# Nanobody design review: the RNase III domain of Ribonuclease 3

The target is the RNase III domain of Ribonuclease 3 from Clostridium kluyveri.

Target sequence: FEEVEKTLNISFNDKELIDTALTHSSYANGKKGVKFNERMEFLGDSVLQLCISEYLFLIYKSKSEGELTKKRSLIVCENSLYEVAKKWNIGKYIKMSKGEEITGGRERTSILANCVEAIIAAIYIDSG

Starting nanobody, numbered sequentially like the target: EVQLVESGGGLVQAGGSLRLSCVASGITRSYRPRAWYRQPPGNERDWVATILFILPFYADSVKGRFTVSRDNAKNTLYLQMNSLEPEDTATYYCWDFKRKIWGQGTLVTVSS

Predicted starting complex, target first:
């Protein structure tokens, strides 16, 4: 995974974390013991929400809770994460089934956005 | 005690590129927000870019030309500046939101 680490400008201590983050459930289907990124996506969403909430709280001291919530939703929306995934060109690194790939899985907004959240979880776990 | 040290500034012609670094000493966490600001001569500090974990955000004036990133292993924040313009001339500062500290700054001069 040196190519992925160079693209993200991140060095992982536990390489299994990034490998799992880049594994779609369609790749793991029917393969015993192969982990996939959905649990990491779950964690990554929480980490991202916390990080952004802290930032907005510290920066916008006079804005209401409602304004902060609106700003946060715009930052963490599926399209924003998809744009990050495209900038990183991570679609080519995702492990998925041939069926998923043929149907456009490497470009699918939901798959790419979820993978960004899984990568966030991988970095969080690896860095502590 | 955490300290921020910026480097990589210099003189460059318009259209050129520079990469700035901000090394943080002490214990830092990769998910904490950090930012680049700049202070043009005779003006106030303006926000340039923020990285929220791995998510970059940019001022409109630098979108598409600047890229903020981080290297967790080196506790280093980067700002890649491409297609530089004379208006980008400023002292560039690294900012830590939690500790509310600035680095010493690194001067970037873009000649026409």
């Amino acid at each position: 995974f040196e190519e992925v680490e160079k693209t993200l400008n991140i060095s992982f201590n536990d390489k299994e974390l990034i490998d799992t983050a880049l594994t779609h459930s369609s790749y793991a289907n029917g393969k015993k013991g192969v982990k996939f990124n959905e649990r990491m996506e779950f964690l990554g969403d929480s980490v991202l929400q916390l990080c952004i909430s802290e930032y907005l709280f510290l920066i916008y001291k006079s804005k209401s809770e409602g304004e902060l919530t609106k700003k946060r939703s715009l930052i963490v929306c599926e399209n924003s994460l998809y744009e990050v995934a495209k900038k990183w060109n991570i679609g080519k690194y995702i492990k998925m089934s041939k069926g998923e790939e043929i149907t456009g899985g490497r470009e699918r907004t939901s798959i790419l956005a979820n993978c960004v959240e899984a990568i966030i979880a991988a970095i969080y776990i690896d860095s502590g | 005690e955490v300290q921020l040290v910026e480097s990589g500034g210099g003189l460059v012609q318009a259209g050129g590129s520079l990469r700035l670094s901000c090394v943080a000493s002490g214990i830092t966490r990769s998910y904490r927000p950090r930012a680049w600001y700049r202070q043009p001569p005779g003006n106030e500090r303006d926000w340039v870019a923020t990285i929220l974990f791995i998510l970059p955000f940019y001022a409109d004036s630098v979108k598409g030309r600047f890229t903020v990133s981080r290297d967790n292993a080196k506790n280093t924040l980067y700002l890649q500046m491409n297609s530089l313009e004379p208006e980008d001339t400023a002292t560039y500062y690294c900012w830590d939101f939690k500790r509310k500290i600035w680095g010493q700054g690194t001067l970037v001069t873009v000649s026409s």

All structures and outcomes here are computed, so each verdict reflects a model's assessment of the interface and not a laboratory measurement.

## The CDR2 and CDR1 loops

Round 1 changes binder Ile54 to Ala in CDR2 and is predicted to leave binding about the same. The isoleucine only grazes target Ile10, Trp88, Val116 and Ile123, while alanine rests against Trp88. Binder Leu55 also reaches target Trp88, and binder Phe57 reaches target Ile52. The larger side chain appears dispensable, but the starting design remains the incumbent.

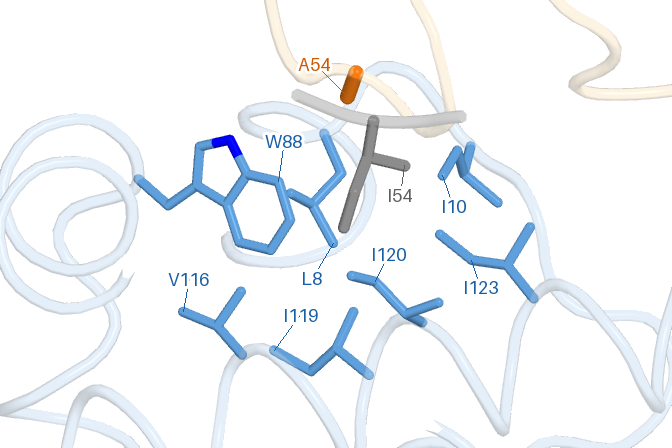
Binder Ile54 to Ala, with the old side chain gray, the new one orange, and target residues including Ile10, Trp88 and Ile123 blue. Dashes in these pictures mark polar contacts in a single prediction; the description keeps to bonds found in a majority of the models.

In round 2, Tyr31 to Trp in the binder's CDR1 makes little difference to predicted binding. Tyrosine lies against target Tyr124, whereas the bulkier indole only skims target Cys51 and Ser127. The Tyr124 contact therefore seems inessential, and the replacement is dropped.

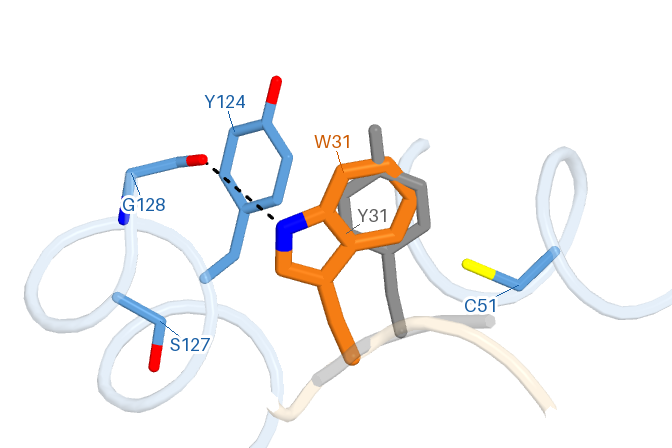
Binder Tyr31 to Trp, with target Cys51, Tyr124, Ser127 and Gly128.

Round 3 tries binder Leu55 to Tyr in CDR2, and predicted binding holds steady. Leucine contacts target Val84; the ring keeps that contact and adds target Leu48 and Ile75, while binder Tyr31 gains a hydrogen bond to the backbone of target Gly128. Placing a hydroxyl among nonpolar side chains may offset the extra packing. The incumbent stands.

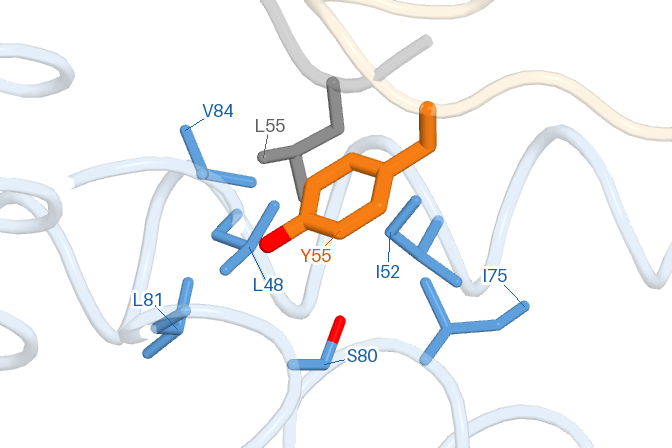
Binder Leu55 to Tyr, among target residues including Leu48, Ile75 and Val84.

Round 4 pairs Ser30 to Thr with Arg32 to Ser in the binder's CDR1 and is predicted to preserve binding. Position 30 loses its hydrogen bond to target Ser127, and position 32 loses its salt bridge with target Glu54. The binder shifts, bringing its Phe57 against target Ile52. Either those polar links contribute little or the new pose compensates for them. Neither replacement is kept.

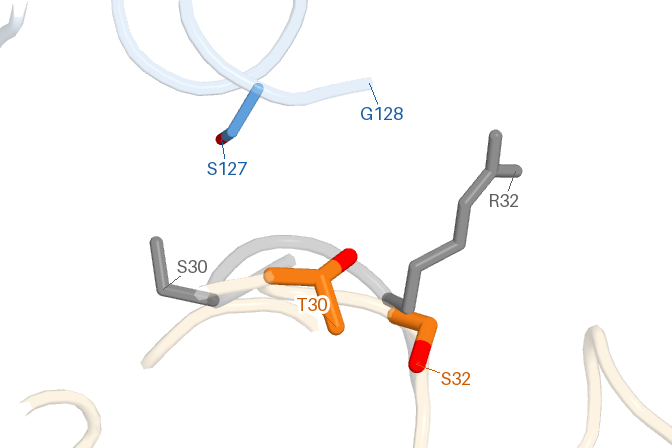
Binder Ser30 to Thr and Arg32 to Ser, with target Ser127 and Gly128 and the old binder overlaid on the new pose.

## CDR3 and position 54 of CDR2

Round 5 combines binder Ile54 to Ala with Phe97 to Gln and Lys100 to Arg in CDR3, and the set is predicted to improve binding. Phe97 lies against target Tyr55, Leu58 and Ile59; glutamine keeps Leu58 and both touches and hydrogen-bonds to target Glu54. Binder Ala54 meets target Trp88, and in the shifted pose binder Phe57 meets target Ile52. Position 100 has no consistent partner before or after.

An amide plausibly suits a spot where a carboxylate borders nonpolar surface. Although Ala54 alone is neutral in round 1, nothing isolates the glutamine's share of the gain. All three replacements enter the incumbent.

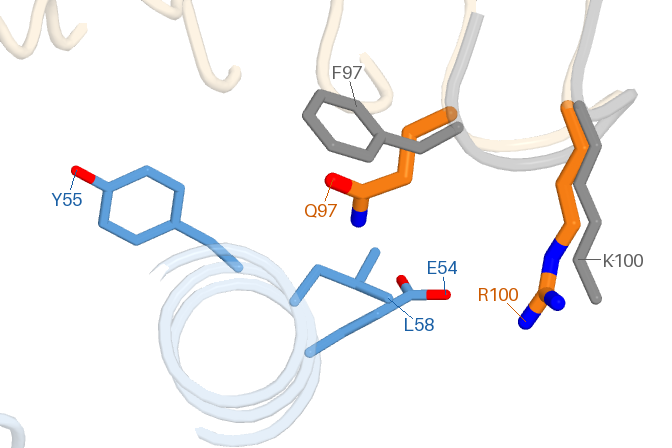
Binder Phe97 to Gln and Lys100 to Arg, with target Glu54, Tyr55 and Leu58 and the old binder overlaid on the new pose.

## The CDR2 aromatics and position 29 of CDR1

In round 6, binder Phe53 to Tyr and Phe57 to Leu together leave predicted binding essentially unchanged. Tyr53 retains target Val47, Cys51 and Ile123 but trades Ile120 for Gly128. Leu57 holds target Ile75 and gives up target Ile52 and Tyr55. Elsewhere, binder Tyr31 hydrogen-bonds to the backbone of target Ser11, binder Tyr37 meets target Ile59, and binder Gln97 leaves target Leu58. Gains and losses may cancel, and the pair is set aside.

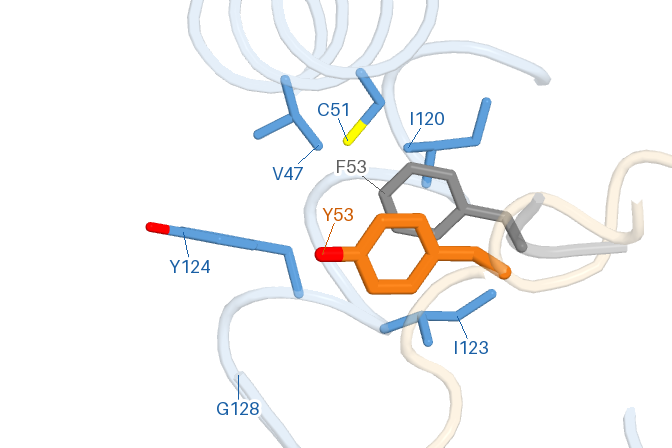
Binder Phe53 to Tyr, with target residues including Val47, Cys51, Ile120 and Ile123.

Binder Phe53 to Leu, in round 7, is also predicted to be neutral for binding. Leucine loses target Val47 but still reaches Cys51, Ile120 and Ile123. This suggests that a sufficiently long aliphatic side chain can stand in for the ring on this nonpolar patch. The incumbent keeps phenylalanine.

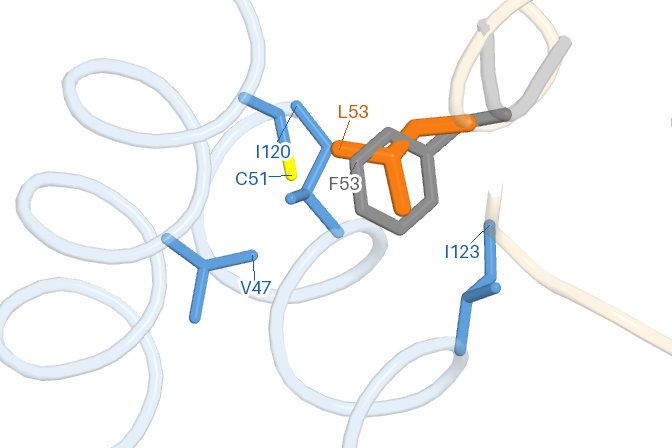
Binder Phe53 to Leu, with target Val47, Cys51, Ile120 and Ile123.

Round 8 takes binder Arg29 to Gly in CDR1, with no appreciable change in predicted binding. Arginine hydrogen-bonds to target Asn13 and the backbone of target Ser11. Glycine merely brushes target Ser127, a residue that binder Tyr31 now stops packing against. Bonds from a long, flexible side chain may be worth little when water can substitute. Arg29 stays.

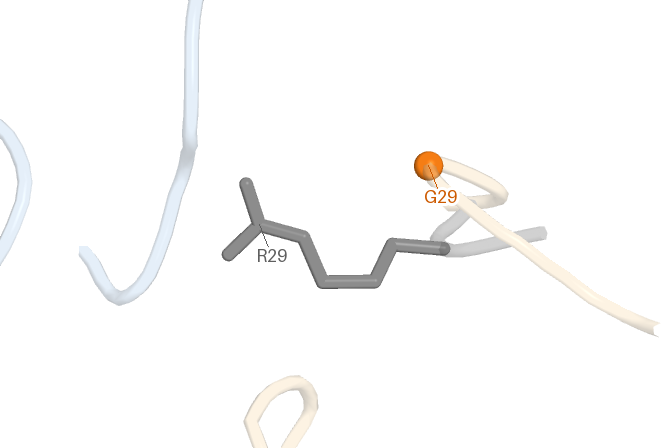
Binder Arg29 to Gly, with the old binder overlaid on the new pose and no target residue near enough to draw.

## CDR2 against the target helices

Round 9 introduces binder Leu52 to Ile and Pro56 to Leu, a pair predicted to boost binding. Position 52 moves from target Cys51 and Ile52 to target Tyr55, while position 56 makes no lasting contact in either form. In CDR3, binder Arg100 gains a salt bridge with target Glu54. Altered branching or the removal of proline's backbone constraint could help the binder settle, but the two effects cannot be separated. Both replacements are carried forward.

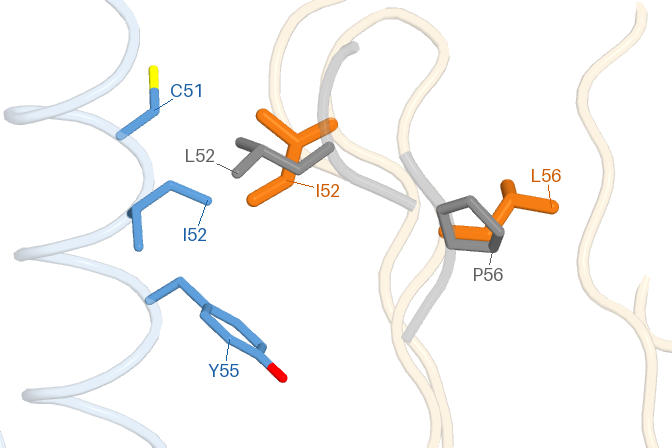
Binder Leu52 to Ile and Pro56 to Leu, with target Cys51, Ile52 and Tyr55.

Round 10, binder Phe57 to Glu, is predicted to impair binding. The ring spans target Ile52, Tyr55 and Ile75, and glutamate retains only Tyr55 and Ile75. A carboxylate probably pays to shed water on this largely nonpolar surface, with no salt bridge in return. The incumbent is unchanged.

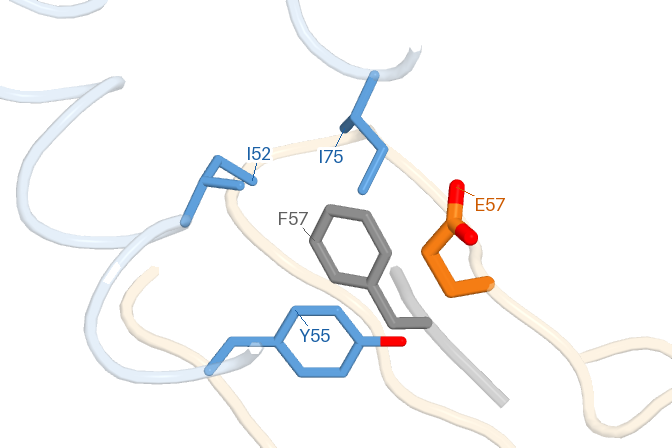
Binder Phe57 to Glu, with target Ile52, Tyr55 and Ile75.

Round 11 makes binder replacements Thr50 to Ser and Phe53 to Asn in CDR2, plus Lys98 to Ser in CDR3, and is predicted to diminish binding sharply. Ser50 preserves the contact with target Tyr55, and Ser98 loses only a faint touch on target Gly128. Asn53 stays against target Ile120 and Ile123 and hydrogen-bonds to the Ile120 backbone, but loses Val47 and Cys51.

Binder Arg100 also loses its salt bridge with target Glu54, while binder Arg29 gains a hydrogen bond to the backbone of target Gly128. A short polar group on a nonpolar patch and the broken salt bridge are both plausible causes, though no single replacement can be blamed. The set is discarded.

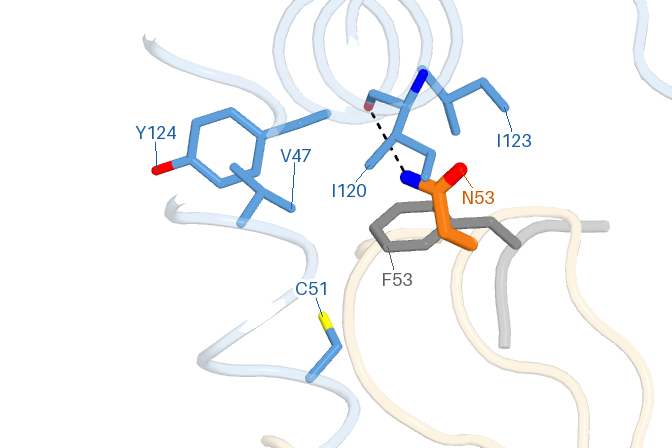
Binder Phe53 to Asn, with target Val47, Cys51, Ile120, Ile123 and Tyr124.

In round 12, binder Phe53 to Val alone is predicted to diminish binding. Valine touches target Ile120 and Ile123 but falls short of Val47 and Cys51, and binder Tyr31 exchanges target Ile10 for Tyr124. Since leucine is tolerated in round 7, the position seems to need reach as well as nonpolar character. Phe53 is retained.

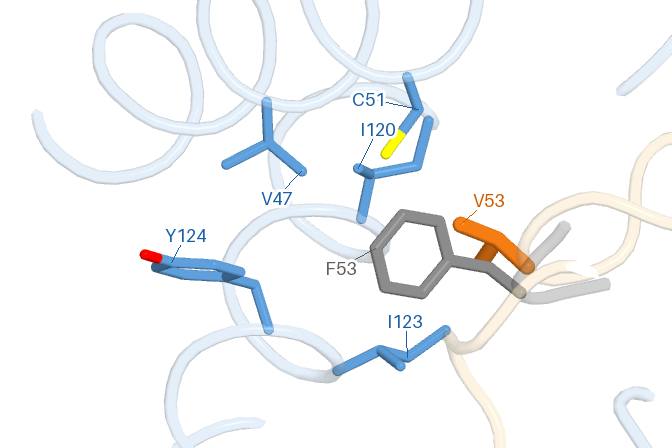
Binder Phe53 to Val, with target Val47, Cys51, Ile120, Ile123 and Tyr124.

Round 13 combines binder Ile52 to Phe, Leu55 to Val and Phe57 to Pro, which is predicted to impair binding severely. Phe52 leaves target Tyr55 for target Leu48, Cys51 and Ile52. Val55 no longer reaches target Val84, Pro57 keeps only target Tyr55, and binder Phe53 loses target Cys51. Shrinking positions 55 and 57 probably uncovers nonpolar surface, and the new ring or proline may distort the loop, but their shares are unknown. None is adopted.

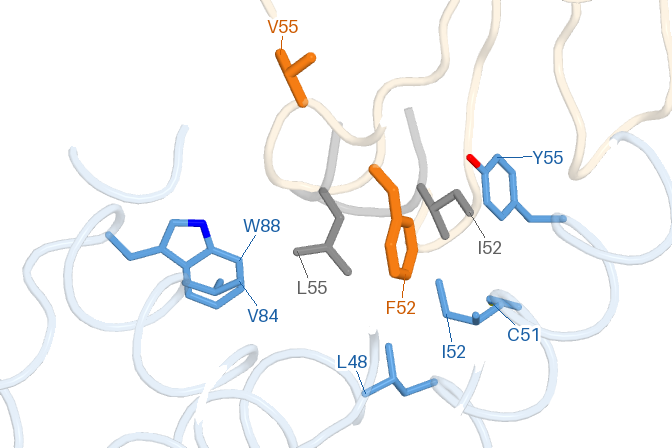
Binder Ile52 to Phe and Leu55 to Val, with target residues including Leu48, Cys51, Tyr55 and Val84.

Binder Phe57 to Val, in round 14, is predicted to diminish binding. Valine keeps target Ile75 but loses target Ile52 and Tyr55, although binder Leu55 picks up target Leu48. Reduced coverage is a likely cause. Leucine loses the same contacts in round 6 without a net penalty, however, so its greater length or the accompanying replacement may matter. Phe57 stays.

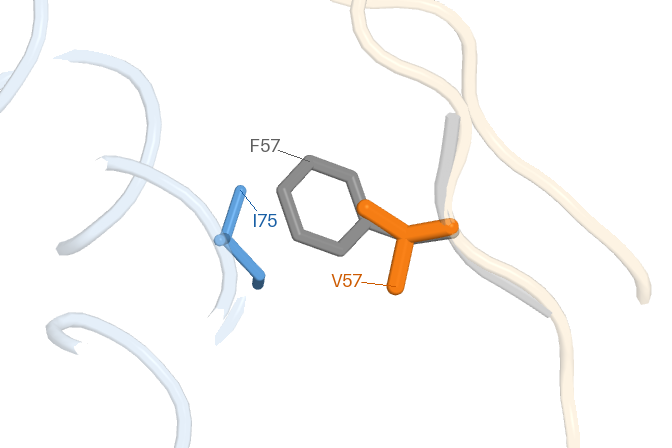
Binder Phe57 to Val, with target Ile75 and the old binder overlaid on the new pose.

Round 15 changes binder Leu55 to Phe and is predicted to improve binding. The ring extends the contact from target Val84 to Leu48 and Ile75, while binder Phe53 lets go of target Cys51. Tyrosine reaches the same residues in round 3 without benefit, so this patch may prefer a ring with no hydroxyl, although the surrounding binder sequence also differs. Phe55 joins the incumbent.

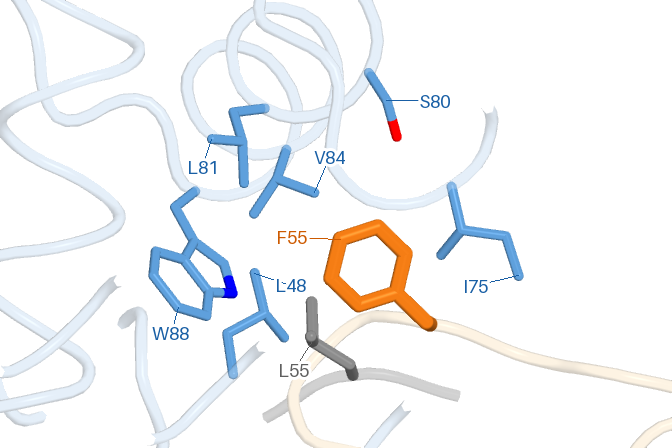
Binder Leu55 to Phe, with target residues including Leu48, Ile75, Val84 and Trp88.

## CDR1 and position 52 of CDR2

Round 16 repeats binder Tyr31 to Trp on this incumbent, and predicted binding stays level. Here tyrosine hydrogen-bonds to the backbone of target Leu8 and lies against target Ile10 and Ile123; tryptophan keeps only Ile123. With partners that vary between designs, position 31 looks like an adaptable contact. Tyrosine remains.

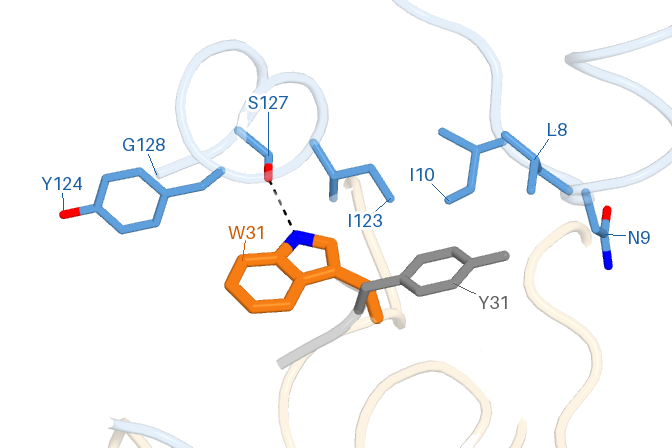
Binder Tyr31 to Trp, with target residues including Leu8, Ile10 and Ile123.

In round 17, binder Arg29 to Asn and Ile52 to Lys are together predicted to impair binding greatly. In the incumbent, Arg29 only skims target Ser11 and Ser127, whereas binder Ile52 sits against target Cys51, Ile52 and Tyr55. The variant cannot be placed reliably on the target, so its contacts are unknown. Because position 29 tolerates glycine, a charge at the nonpolar position 52 site is the likelier cause, though it is not tested alone. Both replacements are rejected.

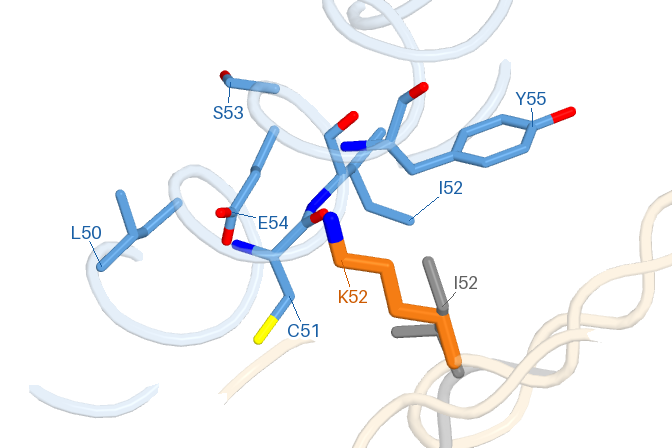
Binder Ile52 to Lys, overlaid on the earlier design's pose, with target residues including Cys51, Ile52 and Tyr55.

Round 18, binder Arg32 to Ile in CDR1, is predicted to boost binding. Arginine lies against target Tyr124 and hydrogen-bonds to the backbone of target Gly128, yet isoleucine has no persistent target contact. Binder Arg29 settles against target Ser127, and binder Tyr31 moves from target Ile123 to Tyr124. These contacts do not clearly explain the gain, and removing the same arginine as part of round 4 brings no benefit. Ile32 is kept.

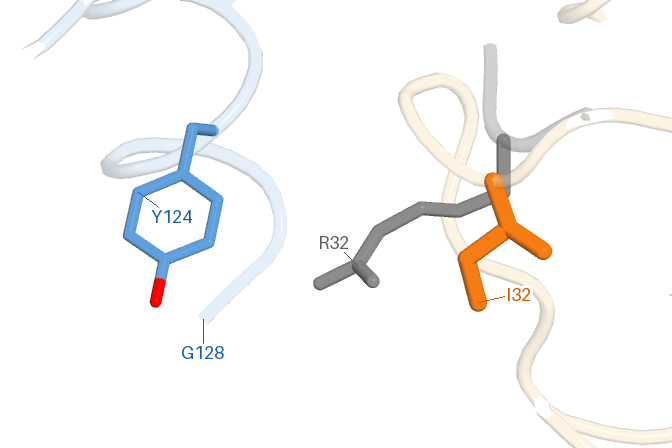
Binder Arg32 to Ile, with target Tyr124 and Gly128.

## The whole interface

The round 18 design is the best overall and is predicted to bind far better than the start. It carries Arg32 to Ile, Leu52 to Ile, Ile54 to Ala, Leu55 to Phe, Pro56 to Leu, Phe97 to Gln and Lys100 to Arg, and its interface is modelled with confidence.

Final sequence: EVQLVESGGGLVQAGGSLRLSCVASGITRSYIPRAWYRQPPGNERDWVATIIFAFLFYADSVKGRFTVSRDNAKNTLYLQMNSLEPEDTATYYCWDQKRRIWGQGTLVTVSS

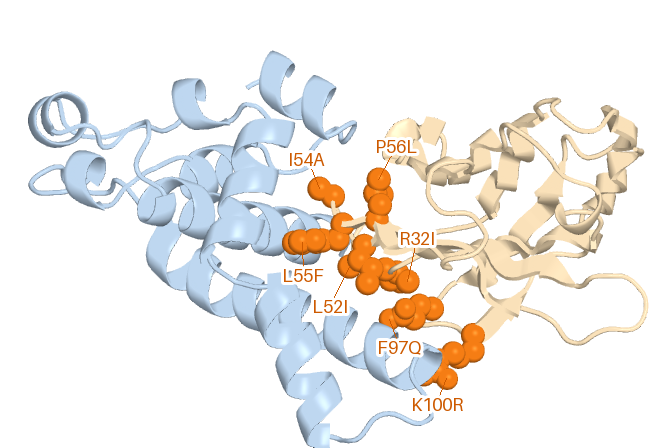
The final complex, with the target pale blue, the binder pale orange, and side chains that differ from the start as orange spheres.

The predictions favor a hydrophobic CDR2 spread across the target's helices. Binder position 53 needs a large, mostly nonpolar side chain for target Val47, Leu48, Ile120 and Ile123, and either phenylalanine or leucine serves. Phenylalanine is favored at position 55, against target Leu48, Ile75 and Val84, and at position 57, against target Ile52, Tyr55 and Ile75. Binder Ile52 suits target Cys51, Ile52 and Tyr55, while alanine suffices at position 54 beside target Val84 and Trp88.

Around target Glu54, the favored designs offer polar partners: a hydrogen bond from binder Gln97 and a salt bridge from binder Arg100. Support for these residues, as for binder Ile52 and Leu56, comes from combined replacements. CDR1 is more permissive, with isoleucine preferred to arginine at position 32 for reasons that remain unclear.

The predictions argue against valine at binder positions 53 and 57 and glutamate at 57. On less direct evidence, they also discourage lysine at 52, asparagine at 53, and enlarging position 52 while shrinking 55 and 57. Preserving the nonpolar reach of CDR2 appears to matter more than preserving any hydrogen bond from CDR1.